The target is the uncharacterized FAD-binding protein C1783.01 from Schizosaccharomyces pombe, possibly just one domain of it.

Target sequence: YGIFAAPILDVRVLTNPGAVKRTYNLCLDISKYPLLEGKDWKIGGSFGIMPPNSDAEVLHLAHLLKIPQHELYVTKVLRTNGGRWPTIWGEDKPRCLYTSLYHIFKWCSDFISKPPTKSLIRLLAEHTLNPVEKSVLLALSDFRQDESYCRICTQSCVTLPDILEAFPSCHPPVDHLISALPQLMPRWYSISNDPSLANKRLEMAFTVQEYHSPNGQSRTGICTGFLEDLALAFLKARHDGSLANKKFTVPMFRGVQQNPFAK

The site spans a loop (Thr15 to Ala19), strand residues Val13, Tyr24 and Glu210, nearby Arg22, and a helical stretch from Glu228 to His239.

Starting antibody Fv: VH: EVQLVQSGAEVKKPGESLRISCKGSGYTFTEYYMHWVRQAPGQGLEWMGGISPNSGGTGYNQKFKGRVTISADKSISTAYLQWSSLKASDTAMYYCARSYPLGYEQSWFDPWGQGTLVTVSS VL: AIQLTQSPSSLSASVGDRVTITCSATQSLSYMHWYLQKPGQSPQLLIYLGSDRASGVPDRFSGSGSGTDFTLKISRVEAEDVGVYYCMQSLQYPWTFGQGTKVEIK

In silico complex, binder last:
């Protein structure tokens, strides 16, 4: 089954004046969601959202990797060995992918929400020319001790782009990098209403996840940042009176069903 | 037409209590936030705090927290700013202003009330 | 709190002059909002979301900028444009205004 592009019907700002965190409620139209063999939505159930990386983050990564912008969009043929390549839902069967580096970075690769693994840092070290930079990366990837890795990468919320910026002599092959990056995973949300009512509407609330990069820049979580951008665009269109001319959708899918043997 | 109409000017002594009001009309009162903005004589504008009339939730600029209370009565589309004990330094023009709750950077004041001059002197 | 600094603090212009007011923020913003307070009146919205004109605001007013630097321009100033201009940010509570720019015409 596939990802459903659910139209946004309404947005409410739940944030009170003076609040530190921003919270929104979304109302989604699920009336056209493809139903599987008599299954229906369950009150209190869950659903997944497939958040893309932002275009700004994808273009920034491409710049750090020295990928020309025209090359970013060229269709390529990628052969997977199953299980570890960018696949929706963690497919374990080998196949050919007809896609671009842009699509891989936009929808498939998680280079923002998790710190680089030690094995990824080792790959970076192997492709770093400056001896001082290389020695630091080798120390971070050292399997014999974790102190430097935990303090610098995990506790400081370091990302792959942060490392590439800090180590300008690091030039990893893009093919090796893509194979080493984790897959971008869905984010799960609870349904806050009963969608079995006549209108087939799904309501959910989310709070924007914020954190600061090592250089002090404010960052948002991939999914809640994506949802906030949609919410703000919807609200602006409603304020401007242009809502009828625009379509706002959330890529989503229904949550895991109950164990059928319980009935 | 959207309008915010404030209560009239007040002349008070230090230590007295005061509640001023702002009545909204021409729109759904509970769909918008209401804010209070202070302008001391000859000075600029200073956000004091705001309220969500639907939930009753309030927020204050730390400078005024504990010195004023913001409230609303949604049944009569009216917001209030209240002092329990006025000081001479509270002499200022006080405006109410409505904001659409678009969130994050996308909030502005439109319209503003006409202002309530509060004079506190012995 | 995010501080906003306007420049200039005051200016005097002749009718038909081009007027430029700047607003500098201590943190990066996507949008600036602008208000005019005419003598003896409450503030009124001029520009919201950086560049959108409020209802009834003439097209001689324009807003621009991003990051930490924002600009309000009056392409051909008129006598009715006298007053104090304020920028405002709504990224972070407490919401804050610039100190104001007094514009006199003559």
């Amino acid at each position: 089954y596939g990802i459903f592009a659910a139209p946004i019907l309404d947005v409410r700002v739940l944030t009170n004046p003076g609040a530190v965190k921003r919270t929104y409620n979304l109302c989604l139209d699920i009336s056209k969601y493809p139903l599987l063999e008599g299954k229906d939505w369950k009150i209190g159930g869950s659903f997944g959202i497939m958040p893309p990386n932002s275009d700004a983050e994808v273009l920034h990564l491409a710049h750090l990797l020295k990928i020309p912008q025209h090359e970013l969009y060229v269709t390529k043929v990628l052969r997977t060995n199953g299980g570890r390549w960018p696949t929706i839902w963690g497919e374990d069967k080998p196949r050919c992918l007809y896609t671009s580096l842009y699509h891989i970075f936009k929808w498939c690769s998680d280079f923002i929400s998790k710190p680089p693994t030690k094995s990824l840092i080792r790959l970076l070290a192997e492709h770093t020319l400056n001896p001082v930079e290389k020695s630091v990366l080798l120390a971070l990837s050292d399997f014999r001790q974790d102190e430097s890795y935990c303090r610098i990468c995990t506790q400081s919320c370091v990302t792959l782009p942060d490392i590439l910026e800090a180590f300008p002599s690091c030039h990893p092959p893009v093919d090796h990098l893509i194979s080493a990056l984790p897959q971008l995973m869905p984010r799960w949300y609870s349904i806050s209403n009963d969608p079995s009512l006549a209108n087939k509407r799904l309501e959910m609330a989310f709070t924007v996840q914020e954190y600061h990069s090592p250089n002090g820049q404010s960052r948002t979580g991939i999914c809640t940042g994506f949802l906030e951008d949609l919410a703000l665009a919807f609200l602006k269109a409603r304020h401007d009176g242009s809502l009828a001319n625009k379509k706002f959708t959330v890529p989503m899918f229904r949550g895991v069903q109950q164990n059928p043997f319980a009935k | 037409e959207v309008q915010l109409v404030q209560s009239g000017a007040e002349v008070k002594k230090p230590g007295e209590s005061l509640r001023i009001s702002c009545k909204g009309s021409g729109y759904t009162f509970t769909e918008y936030y209401m804010h209070w903005v202070r302008q001391a004589p000859g000075q600029g504008l200073e956000w004091m705090g705001g309220i969500s009339p639907n939930s009753g939730g309030t927020g204050y600029n730390q400078k005024f927290k504990g010195r004023v209370t913001i409230s609303a009565d949604k049944s009569i589309s009216t917001a209030y700013l209240q002092w329990s004990s006025l000081k001479a330094s509270d002499t200022a023009m006080y405006y109410c202003a409505r904001s659409y709750p678009l969130g994050y950077e996308q909030s502005w004041f439109d319209p503003w009330g006409q202002g309530t001059l509060v004079t506190v002197s012995s | 709190a995010i501080q906003l600094t306007q420049s200039p603090s005051s200016l005097s212009a002749s009718v038909g002059d081009r007027v430029t007011i700047t607003c500098s923020a201590t943190q990066s913003l996507s949008y600036m909002h602008w208000y005019l307070q005419k003598p003896g009146q409450s503030p009124q919205l001029l520009i919201y979301l950086g560049s959108d004109r409020a209802s009834g605001v003439p097209d001689r007013f324009s807003g621009s900028g991003s990051g930490t630097d924002f600009t309000l321009k009056i392409s051909r100033v008129e006598a009715e444009d006298v007053g104090v201009y304020y920028c405002m940010q709504s990224l972070q509570y407490p919401w804050t205004f610039g100190q104001g720019t007094k514009v006199e015409i003559k």

Numbering is sequential along each chain. Binder residues are marked VH or VL, and unmarked residues are the target's. All structures and outcomes here come from computational prediction, not from measurement.

## Round 1

Problem: The starting design has no reliable pose, so its contacts are unknown. Does VH P101I, in CDR-H3, help?

Solution: It ranks just as poorly and still has no dependable pose. The start remains the reference, the running best on which each round builds.

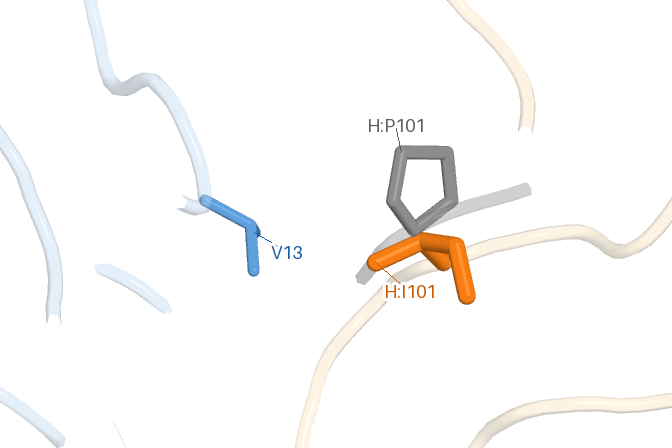
VH P101I near Val13, with the old side chain gray, the new one orange and target residues blue. Each close-up shows one of several predicted models, with close polar atoms joined by dashes; the text counts only contacts that most of the models share.

## Round 2

Problem: VH Tyr104, also in CDR-H3, has no assignable contacts. What does VH Y104R do?

Solution: It is expected to enhance affinity and becomes the reference. VH Arg104 lies against Glu228 and Leu232 and forms salt bridges with Glu228 and Asp229. Matching this acidic patch probably anchors the loop.

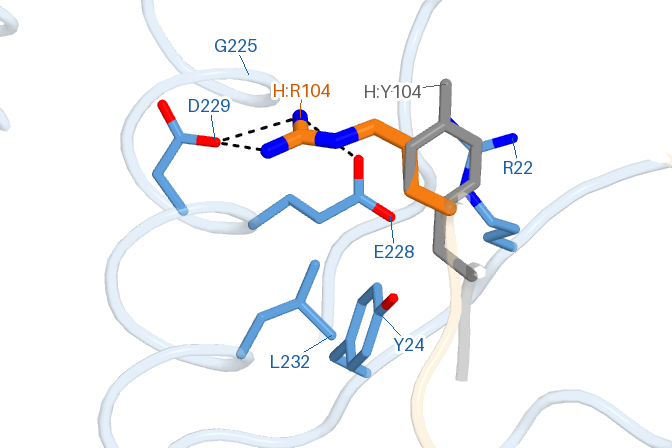
VH Y104R with Glu228, Asp229 and Leu232.

## Round 3

Problem: VH Pro101 rests on Val13, while VH Pro111 and VL Gln92 make no lasting contact. How does VH P101D/P111Y with VL Q92E fare?

Solution: It scores about level, so the reference stays. VH Asp101 only grazes Val13, and the Asp229 salt bridge disappears. New packing of VH Trp108 against His239 may compensate.

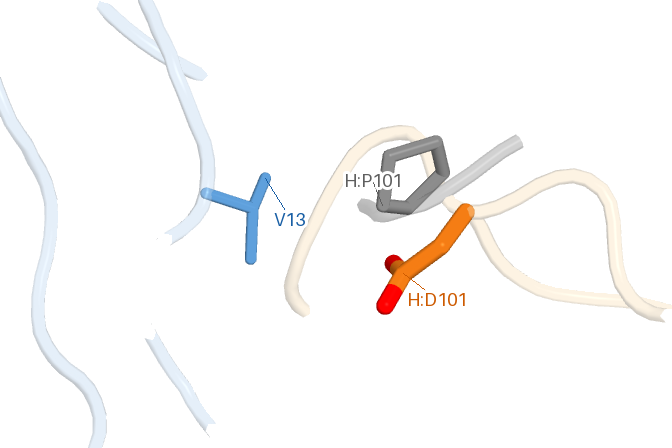
VH P101D beside Val13.

## Round 4

Problem: VH Gly59 shares a backbone hydrogen bond with Pro17, VH Pro101 touches Val13, and VH Arg104 holds the acidic patch. What follows from VH G59N/P101D/R104Y?

Solution: The set ranks lower and is dropped. No reliable pose remains. Losing the salt bridges may contribute, but the three changes cannot be separated.

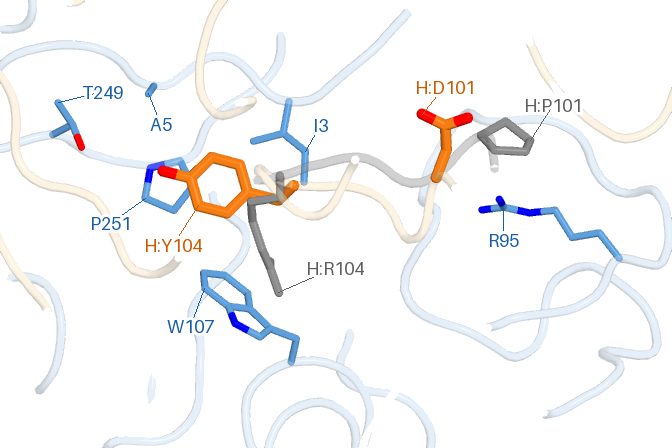
VH P101D/R104Y near target Arg95 and Trp107, with the old binder laid onto the new pose.

## Round 5

Problem: VH P101D/R104Y/E105G replaces the same partners of Val13 and the acidic patch, plus a glutamate with no stable contact. Where does it rank?

Solution: It roughly ties with the reference, which stays. Its pose is uncertain, so contacts cannot explain why it fares differently from round 4.

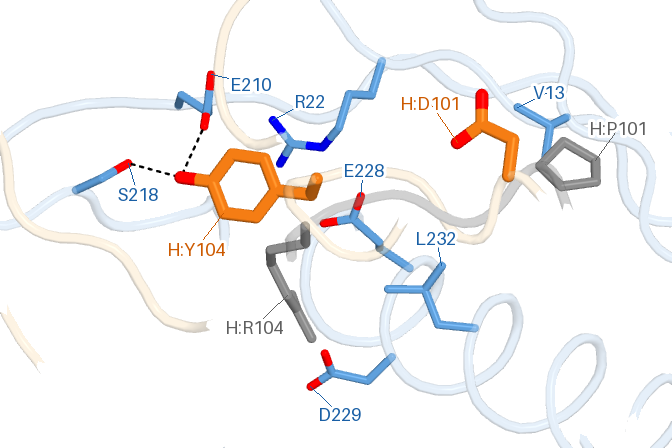
VH P101D/R104Y with Val13, Arg22 and Glu228.

## Round 6

Problem: VH Tyr100 touches Leu235 and His239 and hydrogen-bonds to Arg238, while VH Leu102 meets Leu232 and Leu235. What does VH Y100D/L102Y do?

Solution: Predicted affinity hardly moves, and the reference holds. VH Asp100 only brushes His239, while VH Tyr102 covers Val13 and Leu235. The new ring may partly offset the lost one.

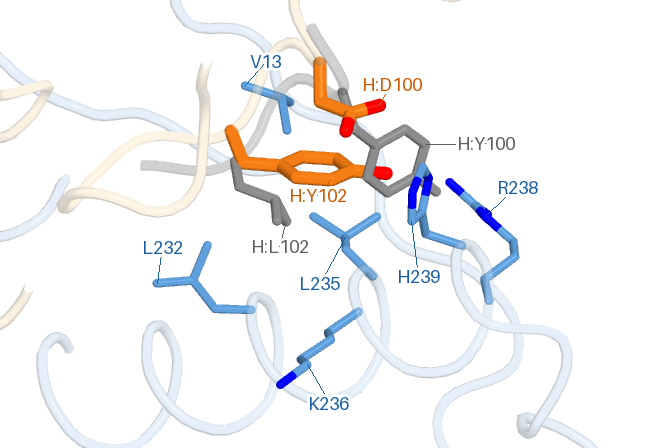
VH Y100D/L102Y with Val13, Leu235 and His239.

## Round 7

Problem: VH Pro101 still touches Val13, and VH Arg104 the acidic patch. How does VH P101M/R104Y compare?

Solution: It is predicted to destabilize the complex and is discarded. No trustworthy pose emerges, suggesting that a flexible methionine cannot make up for the arginine's salt bridges.

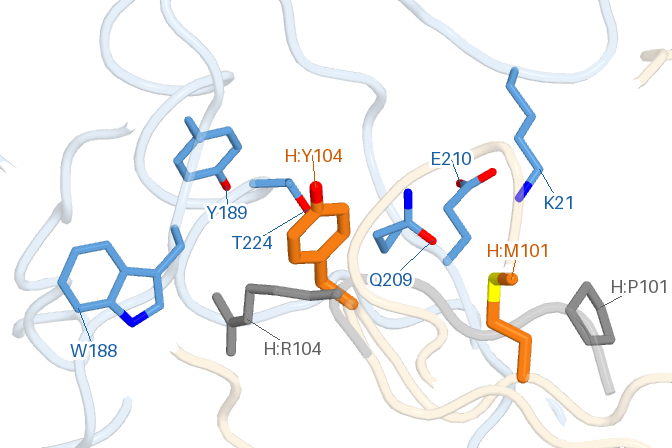
VH P101M/R104Y near Trp188, Tyr189 and Glu210, with the old binder laid onto the new pose.

## Round 8

Problem: From those same contacts, what happens with VH P101Y/R104Y?

Solution: The pair scores above the reference and replaces it. The pose shifts, and VH Tyr101 sits against Val13 and Tyr24, hydrogen-bonding to the latter, while VH Tyr104 skims Arg22. Only VH position 101 differs from round 7, so its polar aromatic ring is the likely advantage.

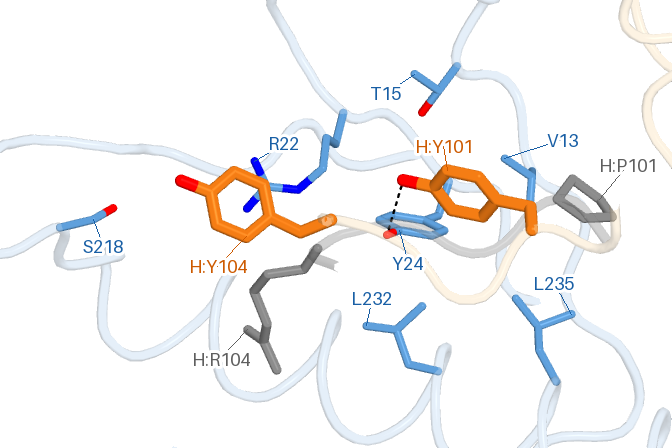
VH P101Y/R104Y with Val13, Arg22 and Tyr24.

## Round 9

Problem: VL Ser90 and VL Leu91, in CDR-L3, have no consistent target contact. Does VL S90H/L91Y matter?

Solution: The ranking is essentially unchanged, as is the reference. Hydrogen bonds appear elsewhere, but neither new side chain engages the target, which may explain the tie.

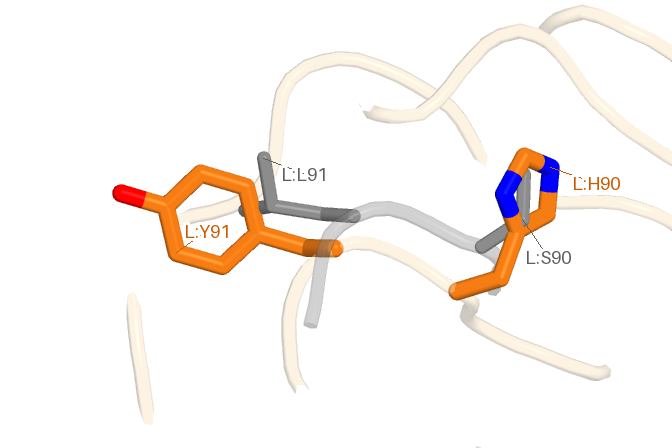
VL S90H/L91Y, with no target residue close enough to draw.

## Round 10

Problem: VH Tyr101 contacts Val13 and Tyr24, and VL Tyr93 lies on Pro17 and Gly18. What about VH Y101W with VL Y93L?

Solution: They score about the same and are not kept. VH Trp101 preserves the tyrosine's contacts and adds Arg22, while VL Leu93 still covers Pro17 and Gly18. Both positions seem to tolerate another bulky side chain.

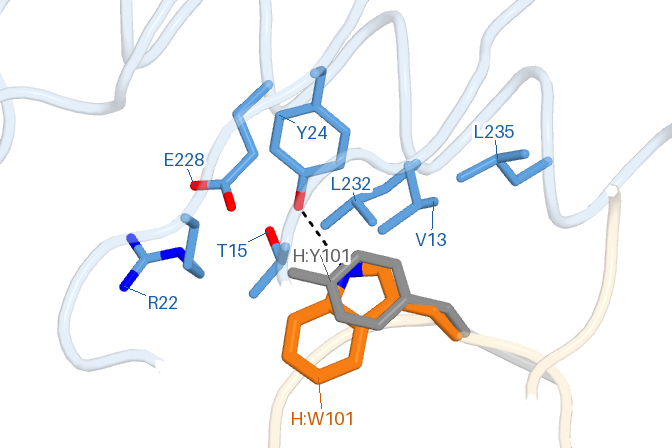
VH Y101W with Val13, Arg22 and Tyr24.

## Round 11

Problem: VH Tyr104 only skims Arg22. What does VH Y104R do in this pose?

Solution: It is predicted to stabilize the complex and is carried forward. VH Arg104 packs against Arg22 and forms a salt bridge with Glu210, which apparently outweighs the repulsion between the two arginines.

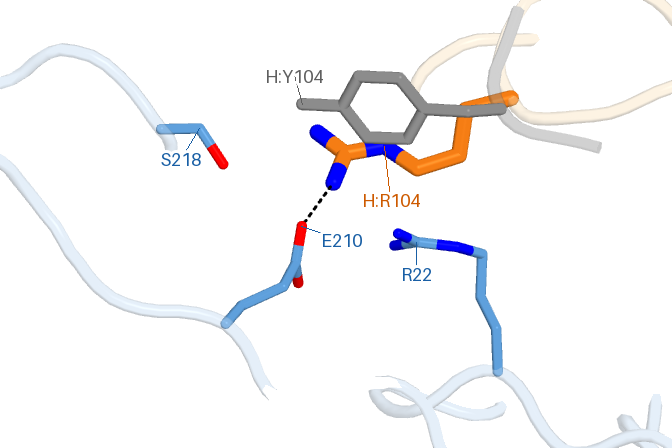
VH Y104R with Arg22, Glu210 and Ser218.

## Round 12

Problem: VH Ser99 has no regular partner, VH Tyr101 touches Val13, Tyr24 and Leu232, and VH Arg104 pairs with Glu210. How does VH S99G/Y101D/R104Y fare?

Solution: It ranks slightly lower, so the reference stays. In a shifted pose, VH Asp101 scarcely reaches Val13, and VH Glu31 loses its salt bridge to Arg238. VH Tyr104 meets Arg22 and Leu232, and its backbone hydrogen-bonds to Tyr24, perhaps softening the loss.

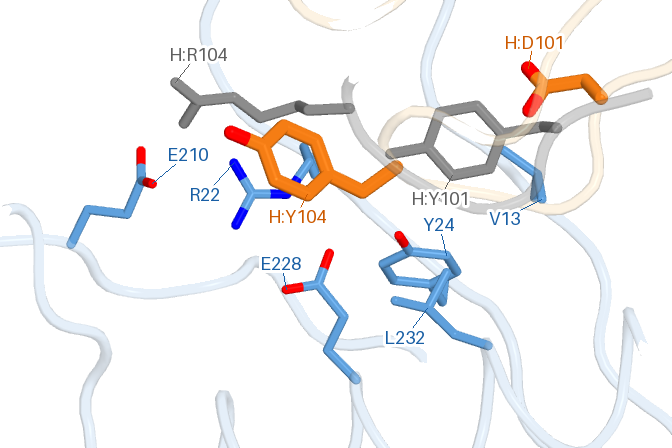
VH Y101D/R104Y with Val13, Arg22, Tyr24 and Leu232.

## Round 13

Problem: VH Y101L/R104Y also replaces the ring on Tyr24 and the partner of Glu210. What is the result?

Solution: It is expected to reduce affinity sharply and is rejected. No credible pose survives, possibly because two anchors go and nothing takes over.

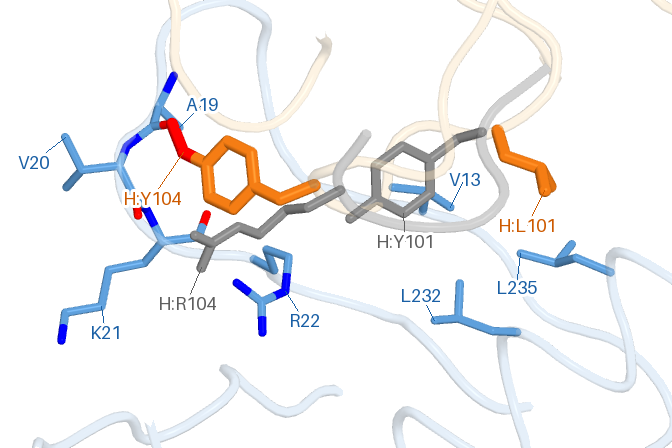
VH Y101L/R104Y with Val13, Arg22 and Leu232.

## Round 14

Problem: VH Tyr100 contacts Leu235, Arg238 and His239, while VH Tyr101 and VH Arg104 still hold Tyr24 and Glu210. Where does VH Y100H/Y101N/R104Y rank?

Solution: It ranks higher and becomes the reference. The pose shifts, with VH His100 lightly touching His239 and VH Asn101 grazing Val13. VH Tyr104 sits as in round 12, and His239 gains packing from VH Leu102 and VH Trp108 and a hydrogen bond from VL Tyr48. The rearrangement may help, but round 12 shares much of it, so contacts explain the gain only partly.

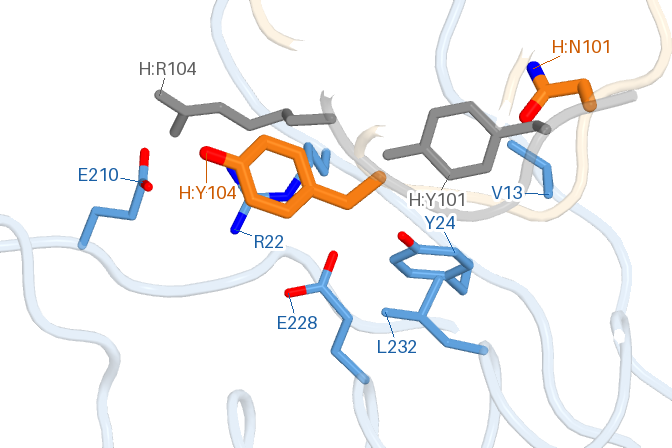
VH Y101N/R104Y with Val13, Arg22, Tyr24 and Leu232.

## Round 15

Problem: VH Tyr104 contacts Arg22, Tyr24 and Leu232, and VL Leu49 touches Lys236. VH Ser107, VL Leu91 and VL Gln92 lack stable partners. What does VH Y104R/S107N with VL L49F/L91Y/Q92K do?

Solution: The set is expected to help and is adopted. VH Arg104 keeps the tyrosine's contacts and adds a salt bridge to Glu228. VL Phe49 stays on Lys236, VL Tyr91 brushes Arg22 and Glu210, and VH Gln106 gains a hydrogen bond to the Leu232 backbone. The salt bridge plausibly contributes, though no change is isolated.

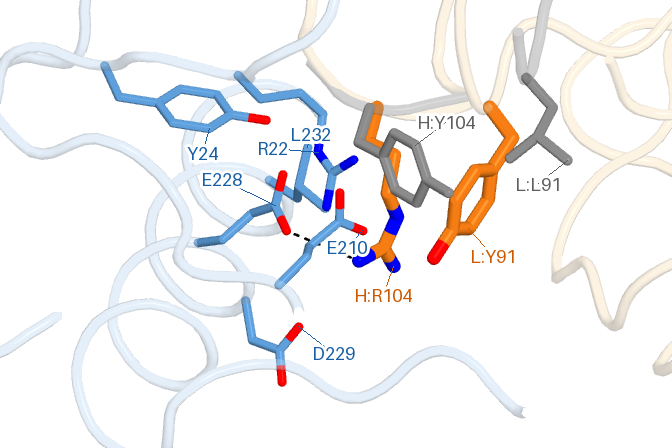
VH Y104R and VL L91Y with Arg22, Glu210 and Glu228.

## Round 16

Problem: VL Phe49 lies against Lys236, while VL Ala54 and VL Lys92 make no persistent contact. How does VL F49L/A54E/K92Q compare?

Solution: It scores about even, and the reference stands. VL Leu49 also meets Lys236 and the other two remain unengaged, so either hydrophobic residue appears adequate at VL position 49.

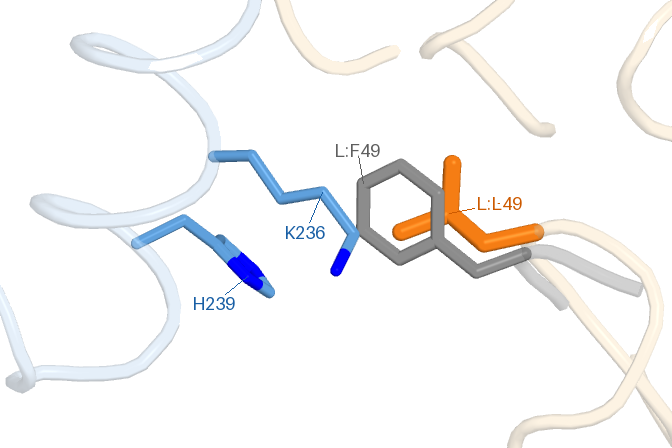
VL F49L with Lys236 and His239.

## What the target wants

The best design comes from round 15. It ranks far above the start, and its interface is confidently predicted.

Final sequence: VH: EVQLVQSGAEVKKPGESLRISCKGSGYTFTEYYMHWVRQAPGQGLEWMGGISPNSGGTGYNQKFKGRVTISADKSISTAYLQWSSLKASDTAMYYCARSHNLGREQNWFDPWGQGTLVTVSS VL: AIQLTQSPSSLSASVGDRVTITCSATQSLSYMHWYLQKPGQSPQLLIYFGSDRASGVPDRFSGSGSGTDFTLKISRVEAEDVGVYYCMQSYKYPWTFGQGTKVEIK

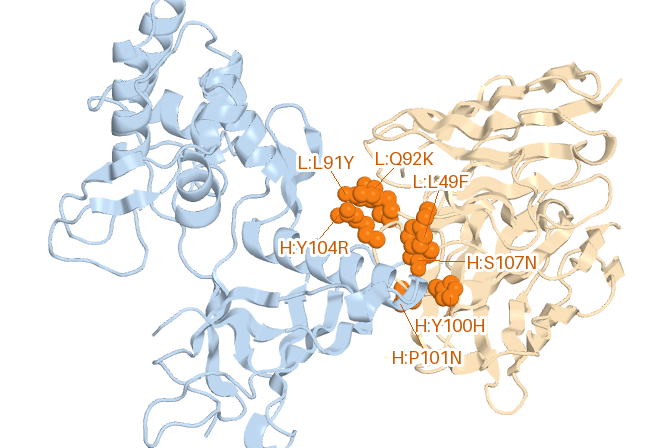
The final complex, with the target pale blue, the binder pale orange and side chains that differ from the start as orange spheres.

The predictions favor an interface led by CDR-H3. Arginine at VH position 104 helps twice as a lone change and finds an acidic partner in several poses. The helix takes mostly hydrophobic or aromatic cover: VH Leu102 on Leu235 and His239, VH His100 and VH Trp108 on His239, and phenylalanine or leucine at VL position 49 on Lys236. VH Gln106 adds a hydrogen bond to the Leu232 backbone. The Pro17 loop is held by VH Tyr33, the VH Gly59 backbone and a bulky residue at VL position 93.

The preference at VH position 101 depends on the pose: tyrosine or tryptophan against Val13 and Tyr24 in one, and the smaller asparagine, alongside VH His100, in another. The predictions disfavor giving up VH Arg104 while placing leucine or methionine at VH position 101, and they show little return from changing only residues that do not reach the target.